The starting design was an antibody Fv directed against human leukocyte cell-derived chemotaxin-2. Every structure and binding effect described here was predicted by computation, and none was measured.

Target sequence: GPWANICAGKSSNEIRTCDRHGCGQYSAQRSQRPHQGVDILCSAGSTVYAPFTGMIVGQEKPYQNKNAINNGVRISGRGFCVKMFYIKPIKYKGPIKKGEKLGTLLPLQKVYPGIQSHVHIENCDSSDPTAYL

Starting design: VH: EVQLVQSGAEVKKPGSSVKVSCKASGGTSGPGTVSWVRQAPGQGLEWMGVISTFSGYKNYAQKFQGRVTITADESTSTAYMELSSLRSEDTAVYYCARFEIDLLDDRQDDYWGQGTLVTVSS VL: NFMLTQPHSVSESPGKTVTISCTRSSGSIEDFVVQWYQQRPGSAPTTVIYDNTNRPSGVPDRFSGSIDSSSNSASLTISGLKTEDEADYYCQSTDQKNSADVFGGGTKLTVL

Numbering runs sequentially along each chain. Antibody residues are labelled heavy or light, and all others belong to the target.

On one side of the site, heavy Pro31, Thr33, Phe54 and Tyr57 rested along the target loop spanning Cys18 to Ser31. Arg20 in that loop formed a salt bridge with light Asp101 and a hydrogen bond with the backbone of light Ser99. On the other side, light Glu30, Val33, Thr94 and Gln96 lined the stretch from Gln109 to Gly114. CDR-H3 reached Tyr112 and Asn67.

## Mutant 1

Valine went in place of heavy Ile101, phenylalanine in place of heavy Leu103, glycine in place of heavy Leu104 and glutamate in place of light Gln96. Heavy Leu103 had touched Tyr112, and light Gln96 had hydrogen-bonded to the Gln109 and Gly114 backbones. The other two had only grazed the target.

The modelled interaction stayed about the same, so the starting design remained the parent sequence. In a shifted pose, the phenylalanine gained neighbours including Tyr86 and Ile115, while the glutamate held no steady contact. Gains and losses may have cancelled.

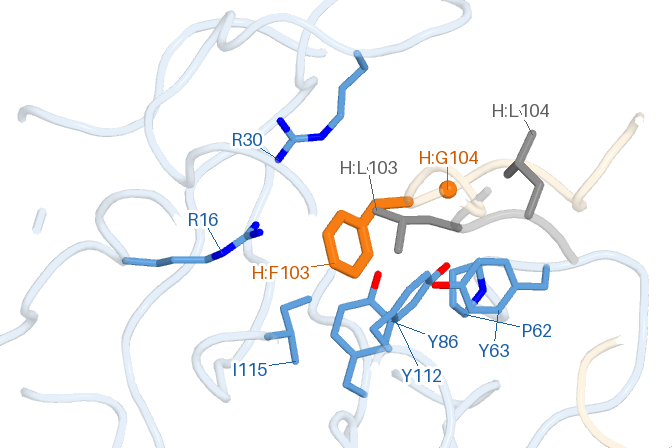
Phenylalanine in place of heavy Leu103 and glycine in place of heavy Leu104 near Tyr63, Tyr86 and Tyr112, with old side chains gray, new ones orange and target residues blue. Each close-up shows one of several predicted models, with close polar atoms joined by dashes; the text follows the consensus of the predictions, so the two can differ.

## Mutant 2

This mutant had valine in place of heavy Ile101, phenylalanine in place of heavy Leu103, lysine in place of heavy Gln108 and aspartate in place of light Ser99. The old residues had, respectively, brushed His21, touched Tyr112, brushed Val111 and hydrogen-bonded to Arg20.

The modelled interaction weakened. The complex could not be placed reliably, leaving no contacts to explain why.

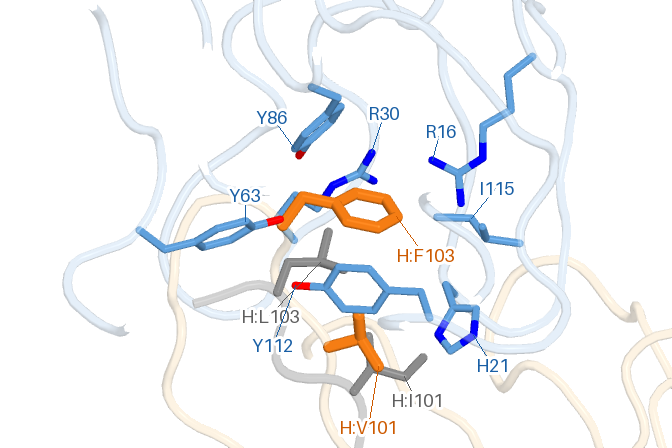
Phenylalanine in place of heavy Leu103 and valine in place of heavy Ile101, with His21, Tyr86 and Tyr112.

## Mutant 3

Glutamine went in place of light Asp51, a CDR-L2 residue that had just reached Lys110.

The modelled interaction grew stronger, and this became the parent sequence. The glutamine lay against Val111, although a few contacts elsewhere lapsed. A longer, uncharged side chain probably suited that nonpolar neighbour better than a carboxylate.

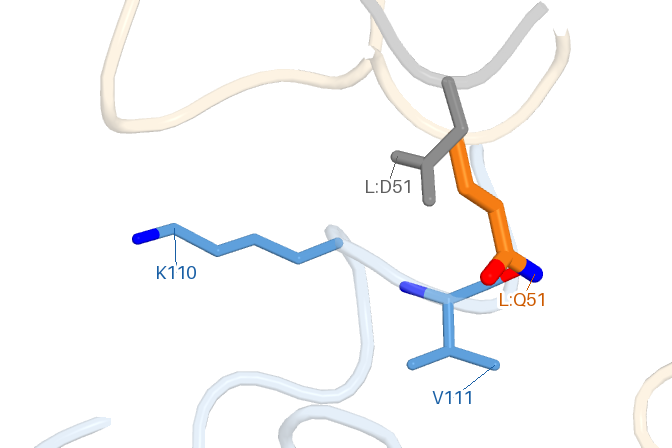
Glutamine in place of light Asp51, beside Lys110 and Val111.

## Mutant 4

Histidine went in place of heavy Ser52, which had touched Arg20, and lysine in place of heavy Gln108, which had no lasting contact.

A much stronger modelled interaction resulted, and both swaps were carried forward. From CDR-H2, the histidine spanned Arg20, His21 and Gly22, while the lysine found no steady partner. The ring may have filled space that serine left open, but neither swap was tried alone.

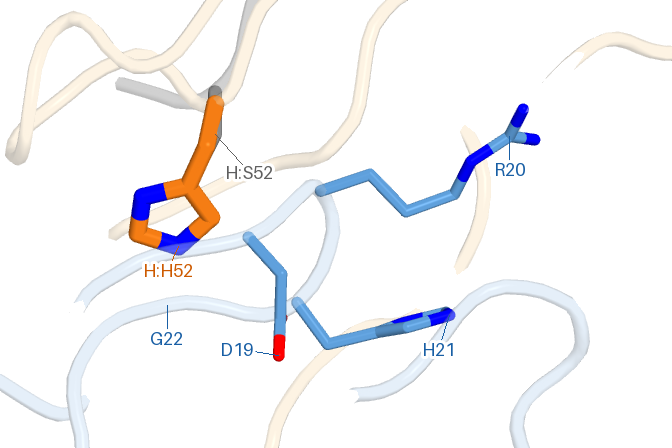
Histidine in place of heavy Ser52, beside Arg20, His21 and Gly22.

## Mutant 5

The swaps were aspartate in place of heavy Leu104, threonine in place of heavy Asp105, glycine in place of heavy Asp106 and threonine in place of light Phe32. The leucine had rested against Pro62, Phe85, Tyr86 and His120, its backbone bonded to Tyr63. Heavy Asp106 had hydrogen-bonded to Asn65, and the other two had made only glancing contacts.

The modelled interaction strengthened, and all four joined the parent sequence. Heavy Asp104 formed a salt bridge with Arg30, heavy Glu100 gained one with Arg20, and the backbones of heavy Asp102 and Leu103 bonded to Tyr112 and Tyr63, respectively. CDR-H3 seemed to have settled with its acids facing the target's arginines, though no single swap could be credited.

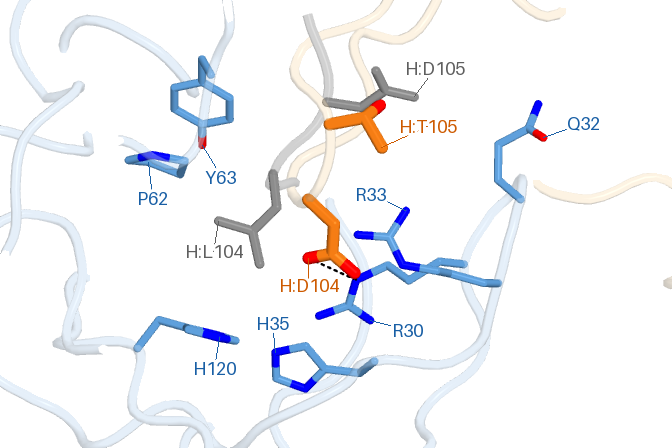
Aspartate in place of heavy Leu104 and threonine in place of heavy Asp105, with Arg30, Arg33 and Tyr63.

## Mutant 6

Phenylalanine in place of heavy Leu103 was now tried alone. The leucine had nestled against Tyr112 and Ile115.

The modelled interaction came out weaker. The ring kept those neighbours and added His21, Tyr86, Leu108 and His118, but light chain contacts with Asn65 and Gln109 were lost. Its bulk may have disturbed the fit elsewhere.

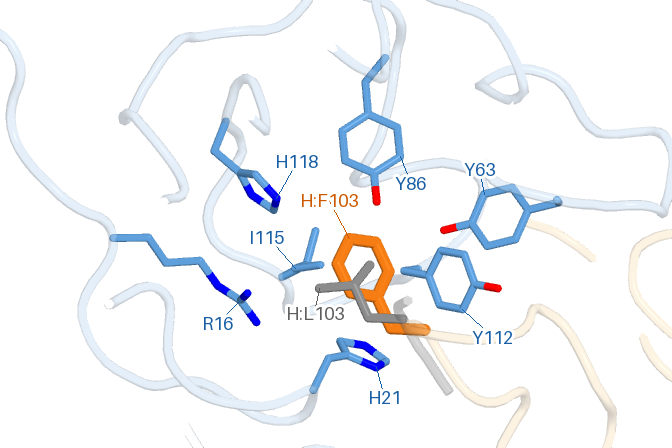
Phenylalanine in place of heavy Leu103, among Tyr86, Tyr112, Ile115 and His118.

## Mutant 7

Tyrosine went in place of heavy Leu103, at the same spot beside Tyr112 and Ile115.

This also weakened the modelled interaction. The tyrosine hydrogen-bonded to Tyr86 and His118, yet light Val33 lost its hold on Lys110 and Val111. Again, a large ring apparently gained local contacts at the light chain's expense.

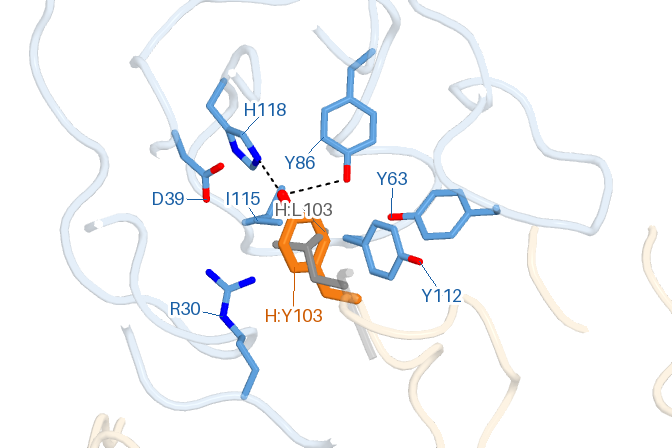
Tyrosine in place of heavy Leu103, among Tyr86, Tyr112 and His118.

## Mutant 8

Tyrosine went in place of light Asp101, a salt-bridge partner of Arg20.

The modelled interaction hardly changed, and the parent sequence stood. The tyrosine lay against Arg20 and hydrogen-bonded to it, while heavy Glu100 also lost its bridge to that arginine. Aromatic rings pair well with arginine, which may have compensated.

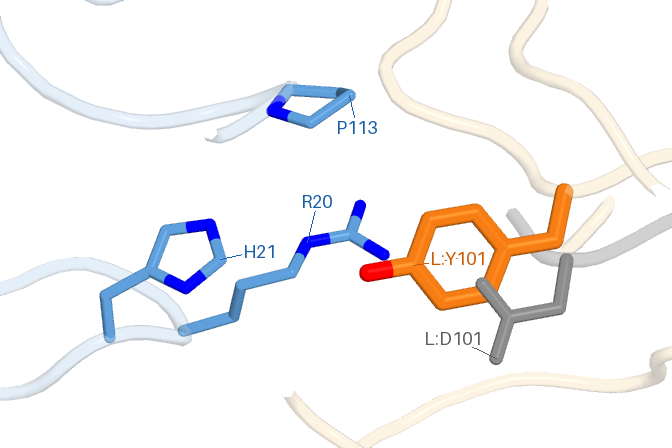
Tyrosine in place of light Asp101, with Arg20, His21 and Pro113.

## Mutant 9

Aspartate went in place of heavy Leu103, the nonpolar neighbour of Tyr112 and Ile115.

There was little change in modelled strength, and the swap was not kept. The pose shifted, with the aspartate meeting Gln32 and bonding to it through its backbone. A different seating may have made up for the missing leucine.

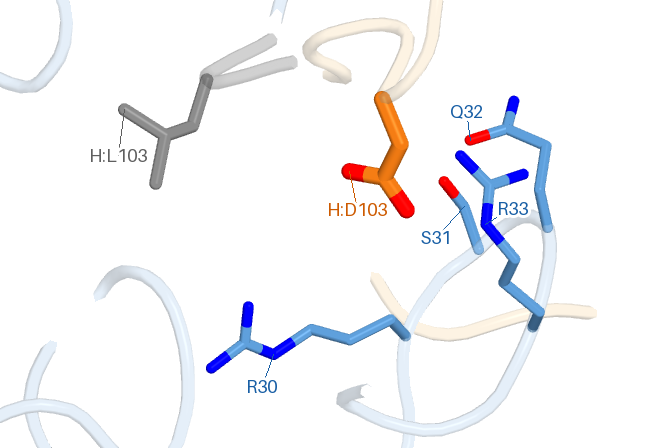
Aspartate in place of heavy Leu103 near Gln32 and Arg33, with the old binder laid onto the new pose.

## Mutant 10

This mutant carried tyrosine in place of heavy Glu100, which had formed a salt bridge with Arg20.

The modelled interaction got weaker. The ring touched His21 and Ser31 instead, and light chain contacts with Lys110 and Asn65 disappeared. Since mutants 8 and 9 had lost the same bridge without evident cost, the ring's bulk may have mattered too.

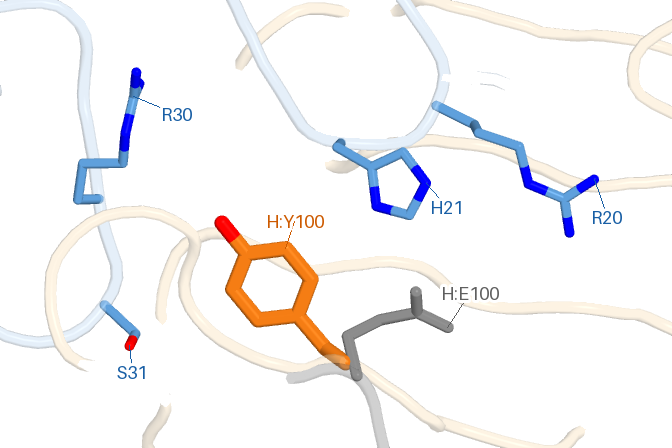
Tyrosine in place of heavy Glu100, with Arg20, His21 and Ser31.

## Mutant 11

Aspartate went in place of heavy Glu100, phenylalanine in place of heavy Leu103, glycine in place of heavy Asp104 and glutamate in place of light Gln96. The old residues' partners had included Arg20, Tyr112, Arg30 and Gln109, respectively.

Together they weakened the modelled interaction. The pose moved, the phenylalanine lay near Pro62 and Phe85, and the glycine bonded to the Gln64 backbone. The shorter acid found no steady partner. Losing both CDR-H3 salt bridges plausibly contributed.

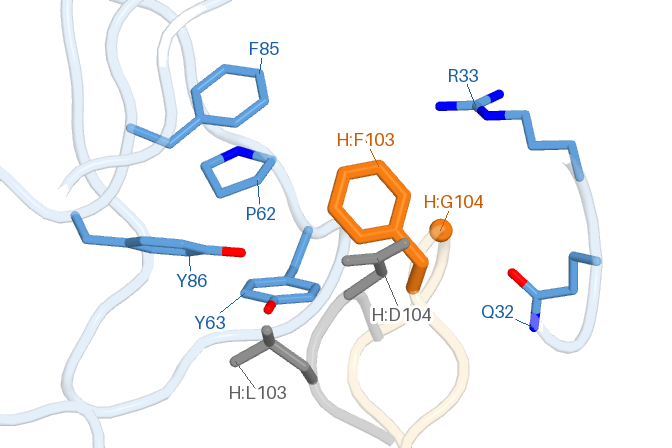
Phenylalanine in place of heavy Leu103 and glycine in place of heavy Asp104 near Pro62, Tyr63 and Phe85, with the old binder laid onto the new pose.

## Mutant 12

The swaps were leucine in place of heavy His52, aspartate in place of heavy Arg98, tryptophan in place of heavy Asp104 and glutamine in place of heavy Asp109. The histidine had touched Gly22, heavy Asp104 had paired with Arg30, and the others had skimmed Ser31.

The modelled interaction was slightly weaker. Leucine met Arg20 and His21, and tryptophan covered Ala28, Gln29, Arg30 and His35, perhaps partly repaying the lost salt bridge.

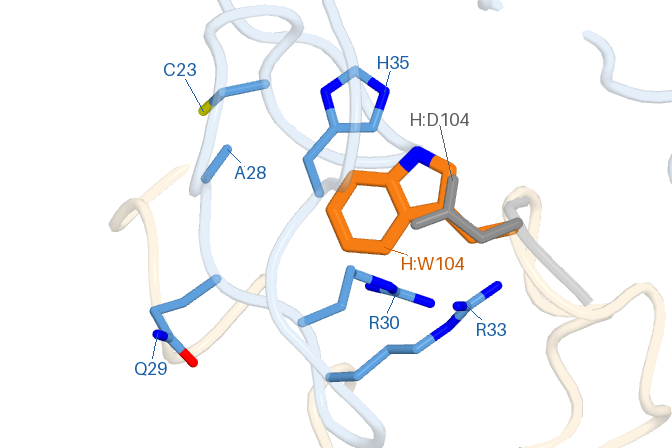
Tryptophan in place of heavy Asp104, with Ala28, Gln29, Arg30 and His35.

## Mutant 13

Serine went in place of heavy Asp109, which had only brushed Ser31.

The modelled interaction held about level, leaving the parent sequence unchanged. The serine made no lasting contact, suggesting a peripheral position.

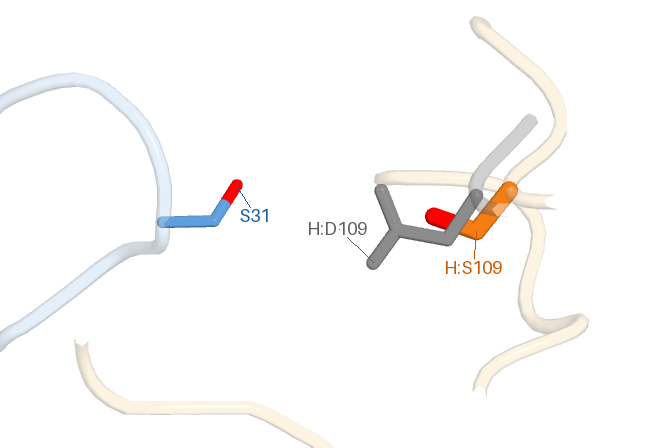
Serine in place of heavy Asp109, with Ser31.

## Mutant 14

Aspartate went in place of both heavy Phe99, which had no steady target contact, and heavy Gly106, which had grazed Tyr63 and Tyr112.

The modelled interaction became far weaker. Heavy Asp106 touched Tyr63 and hydrogen-bonded to Asn65 and Tyr112, but bonds elsewhere to Arg20, Ser31 and Lys110 were lost. Heavy Asp99 did not engage the target. The phenylalanine may have supported CDR-H3 from within, or the glycine may have allowed a useful bend.

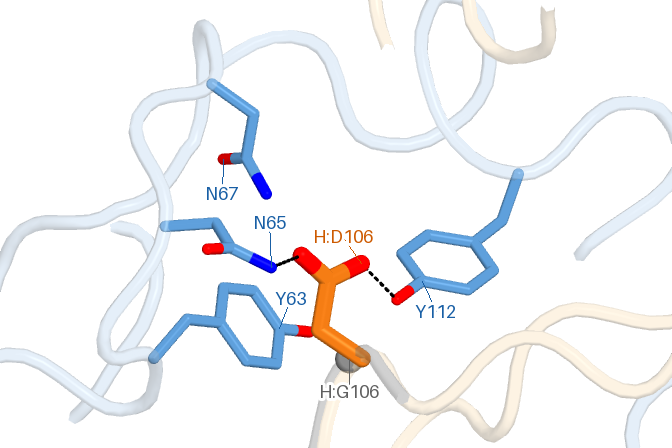
Aspartate in place of heavy Gly106, with Tyr63, Asn65 and Tyr112.

## Mutant 15

Glycine went in place of heavy Asp104, valine in place of both light Thr94 and light Ala100, and aspartate in place of light Ser99. Heavy Asp104 had paired with Arg30 and the threonine had touched Pro113. The serine's backbone had bonded to Arg20, which the alanine scarcely reached.

A weaker modelled interaction followed. Light Asp99 gained a salt bridge with Arg20, but the pose shifted and both CDR-H3 bridges vanished, a loss that probably outweighed the gain.

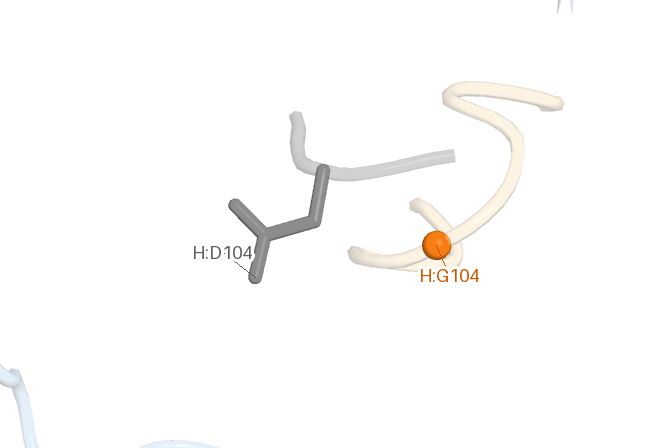
Glycine in place of heavy Asp104, with the old binder laid onto the new pose and no target residue close enough to draw.

## Mutant 16

Alanine went in place of heavy Asp102, which had hydrogen-bonded to Ser31 and Tyr112, and leucine in place of light Gln96, which had bonded to the Gln109 backbone.

Modelled strength was much as before, and neither swap was kept. Alanine preserved the backbone bond to Tyr112, and leucine still lay against Gln109 and Pro113. The side-chain hydrogen bonds seemed dispensable here, as did the Arg30 salt bridge, which also lapsed.

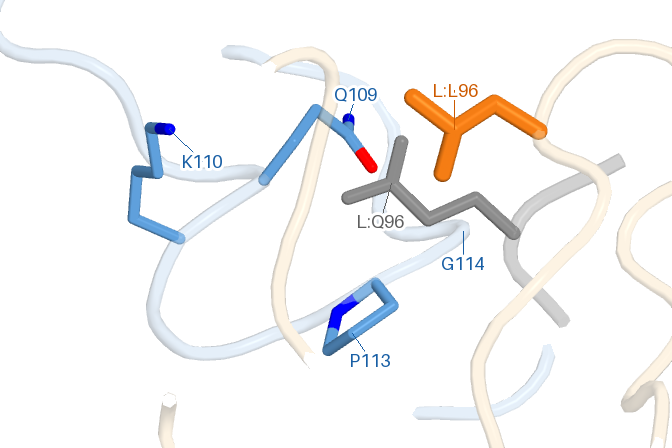
Leucine in place of light Gln96, beside Gln109 and Pro113.

## Mutant 17

Phenylalanine went in place of both heavy Ser29 and heavy Leu103, serine in place of heavy Phe54, and valine in place of light Thr94. Heavy Ser29 had grazed Gln29 and Arg30, while the others had touched Tyr112, Gln29 and Pro113, respectively.

The modelled interaction weakened sharply. Heavy Phe29 found no steady partner, while heavy Ser54 and light Val94 kept the old neighbours. Heavy Phe103 reached Tyr86 and His118 as light chain contacts fell away. This echoed mutant 6, but the contacts did not explain the larger drop.

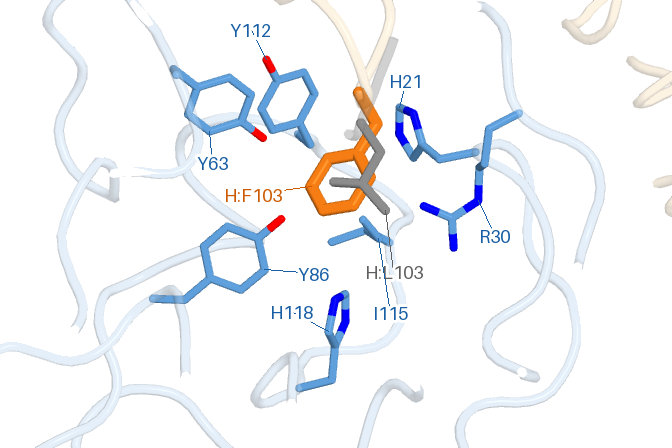
Phenylalanine in place of heavy Leu103, with Tyr86, Tyr112, Ile115 and His118.

## The resulting design

Mutant 5, which also carried the swaps from mutants 3 and 4, was the best overall. Its interface was confidently predicted, and its modelled interaction was far stronger than the starting design's.

Final design: VH: EVQLVQSGAEVKKPGSSVKVSCKASGGTSGPGTVSWVRQAPGQGLEWMGVIHTFSGYKNYAQKFQGRVTITADESTSTAYMELSSLRSEDTAVYYCARFEIDLDTGRKDDYWGQGTLVTVSS VL: NFMLTQPHSVSESPGKTVTISCTRSSGSIEDTVVQWYQQRPGSAPTTVIYQNTNRPSGVPDRFSGSIDSSSNSASLTISGLKTEDEADYYCQSTDQKNSADVFGGGTKLTVL

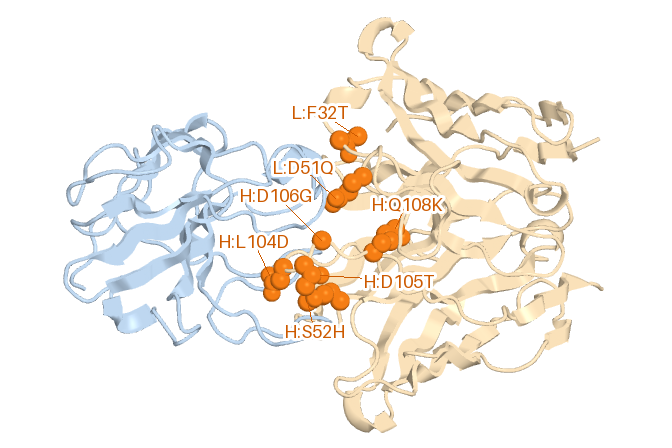
The whole final complex, with the target pale blue, the binder pale orange and side chains that differ from the start as orange spheres.

The predictions favored acids facing the target's arginines: heavy Glu100 and light Asp101 at Arg20, and heavy Asp104 at Arg30. Individual salt bridges could be spared, and tyrosine served about as well at light position 101. They also favored neutral glutamine at light position 51 and, as parts of combined swaps, histidine at heavy position 52 beside Gly22 and glycine at heavy position 106.

The patch from Val111 to Ile115 was covered by modest, largely nonpolar side chains: heavy Ile101 and Leu103, and light Val33 and Thr94. Hydrogen bonds from the antibody backbone to Tyr63, Lys110 and Tyr112 supported them.

The predictions argued against aromatic rings at heavy positions 100 and 103, against combinations that removed both CDR-H3 salt bridges, and against putting aspartate at heavy positions 99 and 106 together. They favored a CDR-H3 that met both arginines while leaving the light chain seated, even over one with more contacts at a single position.